# Side-chain replacements in a nanobody against Pcc1

The target was the transcription factor Pcc1 from Geoglobus: MRAKIEISGKKDWLRILKEIFVEKPEDRRSRAKVYLTDEKFVIEIIADDLIALRASVNSYLRLIRACIGTLEVIENG

The starting nanobody, numbered sequentially along its chain: QVQLQESGGGLVQPGGSLRLSCAASGSSVPILMRGWYRQPPGKQREWVATIPSRGSLYYADSVKGRFAISRDNAKNTVYLQMNDLKPEDTAVYYCNAVWADGASWGQGTQVTVSS

Modelled complex:
């Protein structure tokens, strides 16, 4: 099963996100590719089943939520 | 969860230097990113510097060349060396940390640059 998360933003934000998400521990029942394009930060998730996919997606969304507050301050500064 | 404590703030003359410290405690979970922010009087909090776990350094344009972020992983401490301080650097300085489940903020330390 597959999911894709894309985030658009400023170049420095996308670089910081890439560094953070490369460090994120992976679940054994899922794997992810994390990469940049010119305009987007991308997470592609492949999971064994729907339960593993939901757990992985929620894990990435929690970290994105934690980063967004910090990134909003970076944008304003 | 992770608790953060800033120290090293104070009163300093223009052109002076201070070193801020931010000690982390209360968790063995990996910290993915550490940063410094400041809130000048009557203004919104603004970003100063960030060090992700891989060690790349990011700075706001207003402090580039004057401030340096660093860390000591053995002490779970991040530092902000502030040189050539100016009155506009007057603010409460906060550190933060981001991990997989969230973020923490310190209580802040006052830096005042004045004659």

All structures here were modeled, so every binding effect is a prediction rather than a measurement.

## Step 1: P52L and A100E

Adopting P52L and A100E was predicted to leave the target held about as tightly as before. In CDR2, P52 had rested against target E19, and the longer leucine reached I20 as well. In CDR3, A100 had only grazed the target, whereas glutamate formed a salt bridge with its K24.

Binder V98 also picked up target A66, but binder L32 lost I20 and binder Y37 lost V73. Gains and losses may have canceled, and the starting sequence was kept.

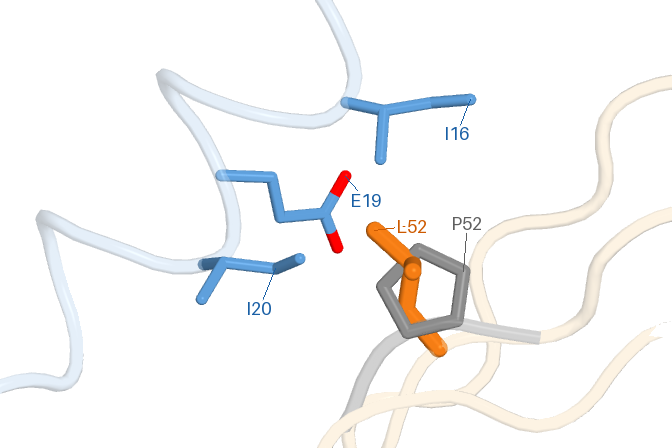
P52L beside target I16, E19 and I20, with the old side chain gray, the new one orange and the target's residues blue. Each close-up shows one of several predicted models, with close polar atoms joined by dashes; the text follows the consensus of the predictions, so the two can differ.

## Step 2: P52R, S53I and S56L

Next came P52R, S53I and S56L, and predicted affinity worsened. The model could not place this variant reliably, leaving no new contacts to interpret. All three replacements added bulk to CDR2 beside target E19 and E23, and leucine could not supply the hydrogen bond S56 had made to E19. The set was dropped.

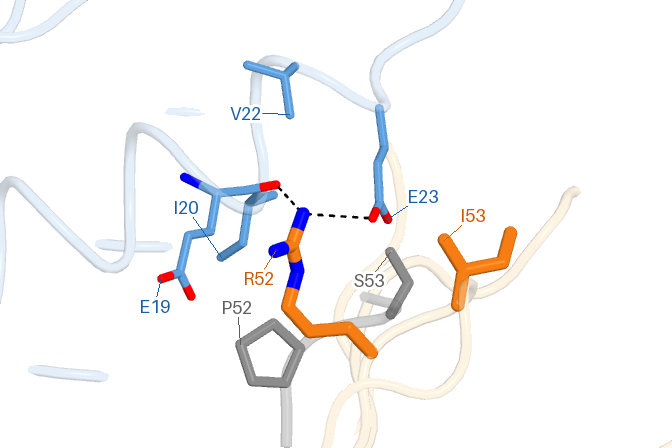
P52R and S53I with target E19, I20, V22 and E23.

## Step 3: L32I and P52Q

With L32I and P52Q in place, modeled binding fell, and the docking became uncertain. L32, in CDR1, had lain against target I20 and L63. Isoleucine is just as hydrophobic but branches nearer the backbone, which may have fitted that patch poorly. The polar glutamine beside target E19 could equally have been responsible. Neither was kept.

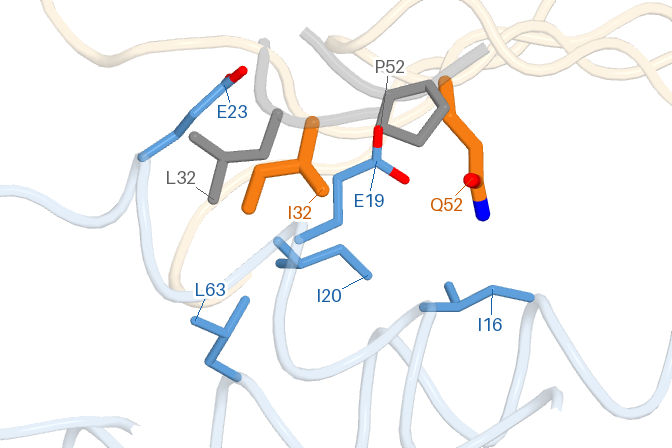
L32I and P52Q with target I16, E19, I20, E23 and L63.

## Step 4: Y58V and G102Y

The expectation for Y58V with G102Y was weaker binding, and no dependable complex emerged. Valine removed the CDR2 ring that had covered target I16, while tyrosine put a large ring in CDR3 where glycine had only brushed target A66. Lost packing and crowding were both plausible causes. The starting design stayed ahead.

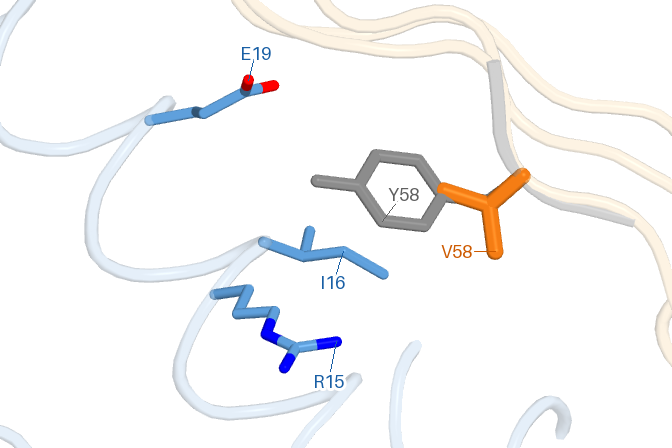
Y58V with target R15, I16 and E19, the variant laid onto the earlier design's pose.

## Step 5: S56H and N96R

For S56H and N96R, the computed change in binding was a decrease, again without a trustworthy pose. Histidine replaced the small hydroxyl group that bonded to target E19. At the base of CDR3, arginine brought a long, charged chain to where N96 had just reached target T70, on a largely uncharged stretch of helix that may not have accommodated it. Both were discarded.

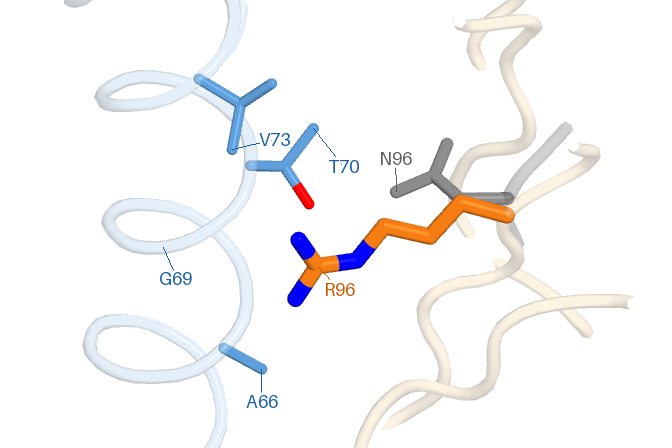
N96R with target A66, G69, T70 and V73.

## Step 6: P30K and D101T

Adopting P30K and D101T was predicted to tighten the hold on the target. P30, in CDR1, had made no lasting contact, but lysine reached target E23 and formed a salt bridge. In CDR3, threonine gave up the salt bridge between D101 and target R62 and simply leaned on that arginine. Binder Y58 also gained contact with target D12 and R15.

The new ion pair was an attractive explanation, although neither replacement was tested alone. This became the best design so far.

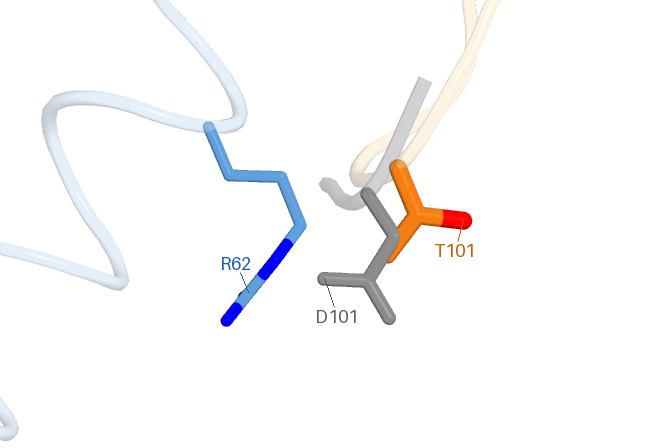
D101T beside target R62.

## Step 7: Y58W

Y58W was tried by itself, and predicted affinity worsened sharply. The tyrosine had been lying against target D12, R15 and I16 and hydrogen bonding to E19. With tryptophan, the model found no convincing placement. I would infer that this particular arrangement relied on the tyrosine's hydroxyl or its smaller ring. The step 6 design was retained.

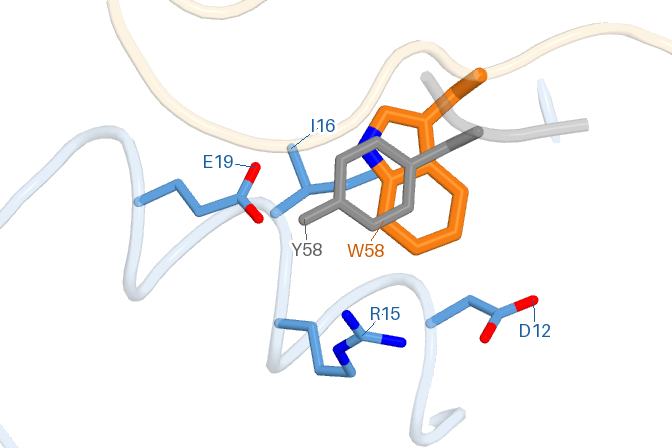
Y58W with target D12, R15, I16 and E19.

## Step 8: S56R and Y58W

With S56R and Y58W together, modeled binding fell far below the best design so far. Arginine could in principle have paired with target E19, replacing the hydrogen bonds from binder S56 and Y58, but the pose remained unresolved. Y58W alone had already caused a large drop, so this said little about arginine. The pair was dropped.

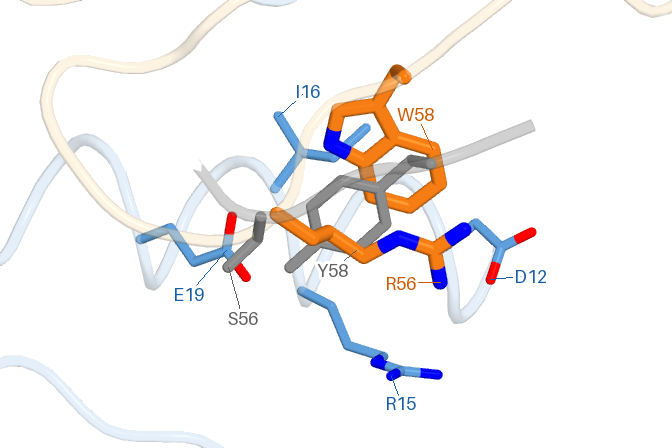
S56R and Y58W with target D12, R15, I16 and E19.

## Step 9: P52L, S56R and Y58W

The expectation for P52L, S56R and Y58W was weaker binding than the best design so far. This time the nanobody settled into a shifted pose. L52 touched target E19 and I20, and R56 formed a salt bridge with E19. W58, however, only skimmed E19 and lost the tyrosine's packing. Binder W47 gained target V73, while binder T50 and W105 lost I16 and T70, respectively.

Only P52L separated this variant from step 8, so leucine appeared to soften the loss, perhaps by anchoring CDR2 on target I20. The step 6 design still led.

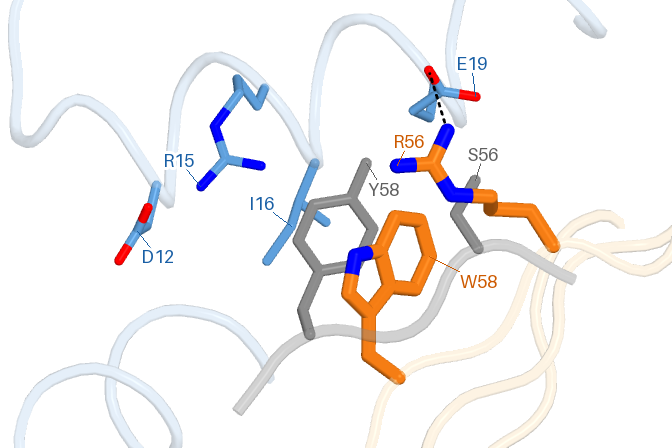
S56R and Y58W with target D12, R15, I16 and E19.

## Step 10: L32I, G55R and S56R

For L32I, G55R and S56R, the computed change was a large decrease in binding, with no credible docking. G55 had made no regular target contact, but glycine can permit a loop turn that other residues strain. Isoleucine again altered the side chain facing target I20 and L63. Both variants carrying L32I had fared poorly, though always with other replacements. Nothing was carried forward.

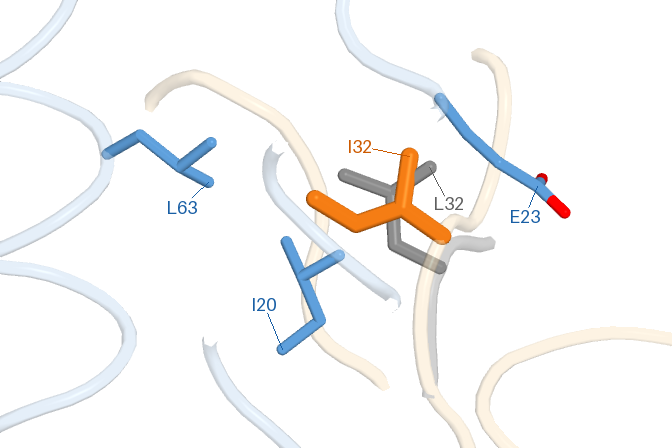
L32I with target I20, E23 and L63.

## Step 11: P52L, S56R and V98L

Adopting P52L, S56R and V98L was predicted to hold the target much more tightly. The pose shifted, and L52 sat on target I20 where proline had touched E19. R56 lay along E19 and formed a salt bridge with it, despite approaching the like charge of target R15. In CDR3, V98 had touched target A66, and the longer leucine spanned both A66 and L63.

Binder K30 added packing against target E23 and P25, and binder L32 reached K24. Binder M33, Y37 and T50 lost target I20, T70 and I16, respectively.

Better coverage of hydrophobic helix surface probably helped. This variant differed from step 9 in both keeping Y58 and adding L98, so L98 could not take sole credit. It became the best design so far.

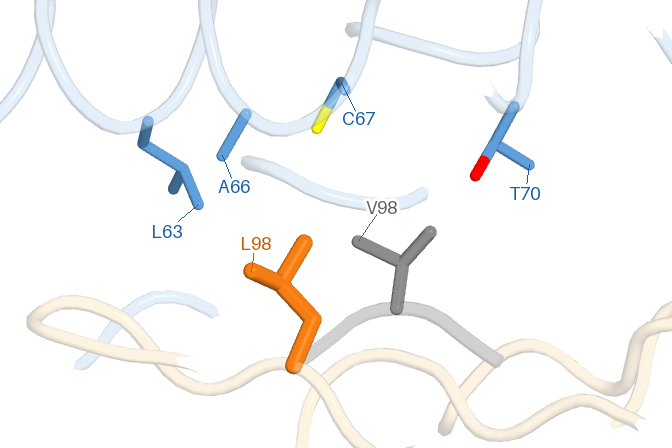
V98L with target L63, A66, C67 and T70.

## Step 12: K30R, R56S and A100E

Next were K30R, R56S and A100E, and predicted affinity worsened greatly. R30 hydrogen bonded to the backbone of target E23 but lost lysine's salt bridge and packing. Returning to S56 reduced the salt bridge with target E19 to a hydrogen bond. E100 kept alanine's contact with target K24, adding a salt bridge to it and a hydrogen bond to S59.

Elsewhere, binder L32 lost target E23 and K24 and binder W47 lost G77, while binder M33, Y37 and L98 gained packing. As in step 1, an ion pair with target K24 came with no overall improvement. The step 11 design was kept.

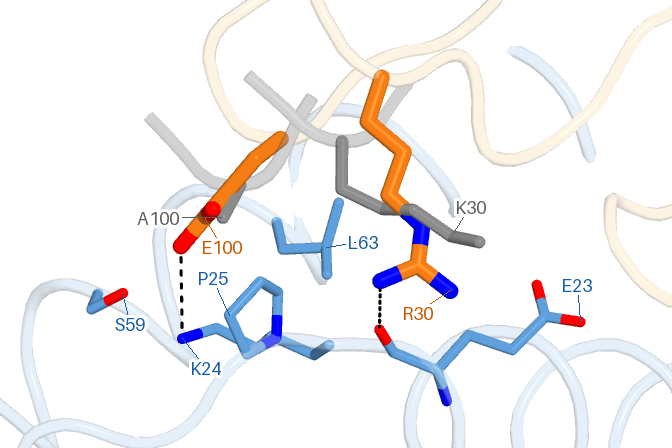
K30R and A100E with target E23, K24, P25, S59 and L63.

## Step 13: S53A

With S53A alone, modeled binding rose. Both serine and alanine rested against target E23, and binder Y58 lost a hydrogen bond to target R15, so the contacts did not explain the gain. Possibly alanine avoided partly burying a hydroxyl with no good partner, or suited the CDR2 loop's shape. This became the best design so far.

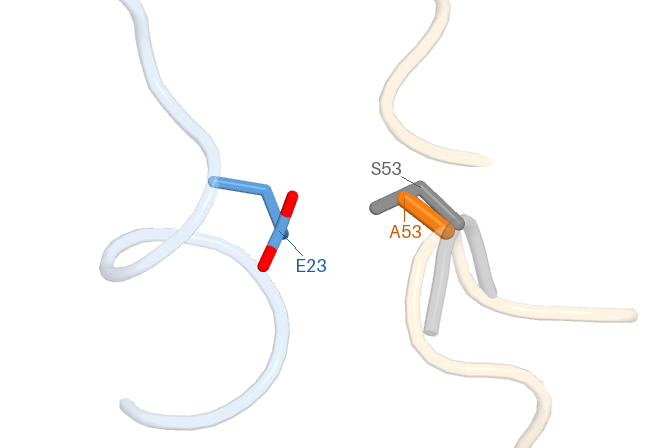
S53A beside target E23.

## Step 14: T50I, Y58P and A100V

The expectation for T50I, Y58P and A100V was much weaker binding, and the model offered no reliable complex. Proline removed the ring that now bridged target I16 and I74, and it could have distorted the binder's backbone. Isoleucine added bulk where T50 had grazed target T70, as did valine where A100 met target K24. The effects could not be separated, and all were dropped.

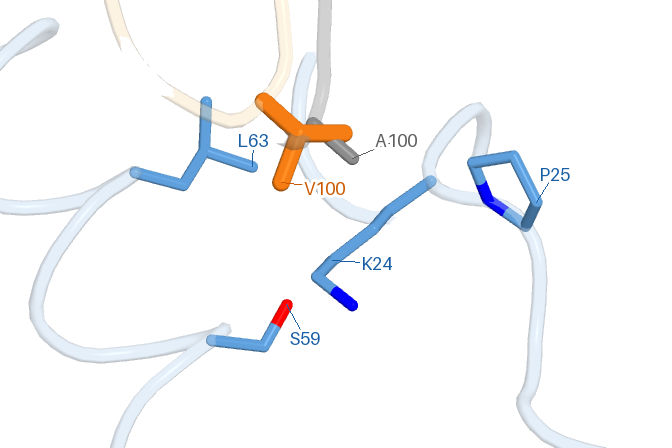
A100V with target K24, P25, S59 and L63.

## Step 15: K30D, A53P and A100L

For K30D, A53P and A100L, the computed change in binding was a steep decrease. D30 made no lasting contact, as might be expected of a short acidic side chain replacing the partner of target E23. P53 and binder L32 also lost E23, and L100 touched target L63 instead of K24. Binder D61 lost target G77.

Binder M33 gained target I20 and C67, and binder L98 also reached C67, but this apparently could not offset the losses around E23. The step 13 design remained ahead.

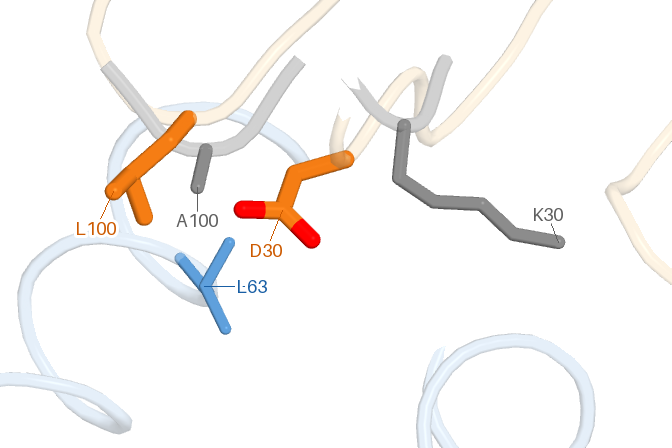
K30D and A100L with target L63, the old binder laid onto the new pose.

## Step 16: Y58W and W99Y

Adopting Y58W and W99Y was predicted to leave the hold about equally tight. W58 covered target I16 and I74 just as tyrosine had, and either ring at CDR3 position 99 only brushed target L63.

The contrast with step 7 suggested that the surroundings of position 58 mattered. Tryptophan seemed tolerable once that position's main role was to cover hydrophobic residues, although a contribution from W99Y could not be excluded. The pair was not adopted.

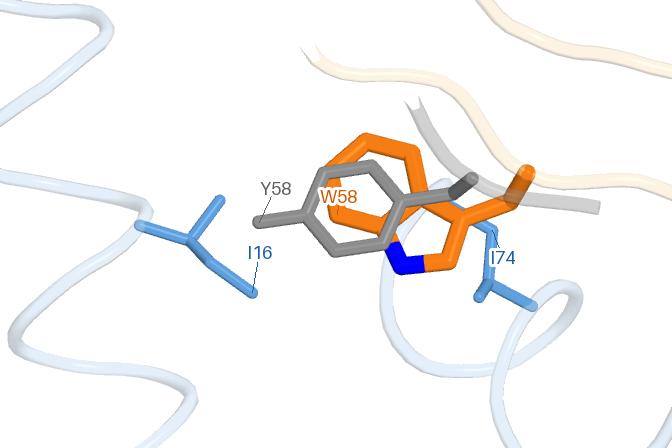
Y58W with target I16 and I74.

## The best design and what Pcc1 favored

The step 13 design was the best overall, with a confidently modeled interface and far stronger predicted binding than the start. It carried P30K, P52L, S53A, S56R, V98L and D101T.

Its sequence was: QVQLQESGGGLVQPGGSLRLSCAASGSSVKILMRGWYRQPPGKQREWVATILARGRLYYADSVKGRFAISRDNAKNTVYLQMNDLKPEDTAVYYCNALWATGASWGQGTQVTVSS

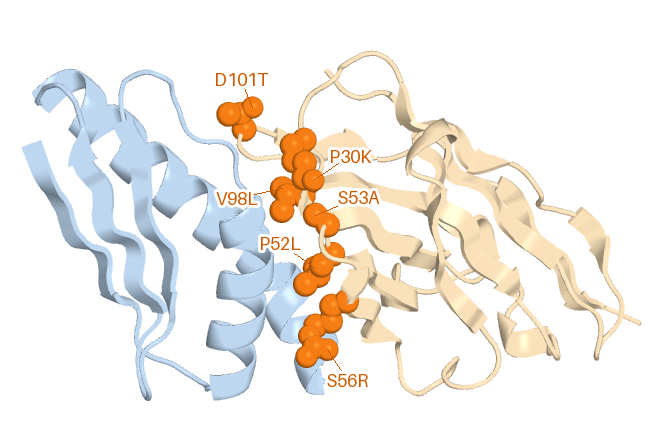
The whole final complex, with the target pale blue, the binder pale orange and the side chains that differ from the start as orange spheres.

The predictions favored hydrophobic side chains across the target's helices. Binder L32 and L52 covered target I20, L32 and L98 covered L63, L98 reached A66, and M33 met T70. Aromatic rings extended that surface, with binder Y58 on target I16 and I74, and framework W47 on V73, I74 and G77. Framework D61 added a backbone hydrogen bond to target G77.

At the polar edge, the models favored positive charges around target E23, supplied by binder K30 and R54, with a small alanine at binder position 53. Binder A100 was enough beside target K24. R56 was a less certain asset, since in the final model it sat near target R15 without a clear salt bridge to E19. The starting salt bridge to target R62 appeared dispensable.

The predictions leaned against giving up the lysine at binder position 30, especially for an acid, against removing the ring at 58, and against L32I or proline at 53, though all of these came in combinations. The clearest single warning was tryptophan at 58 while the tyrosine there was still hydrogen bonding to target E19.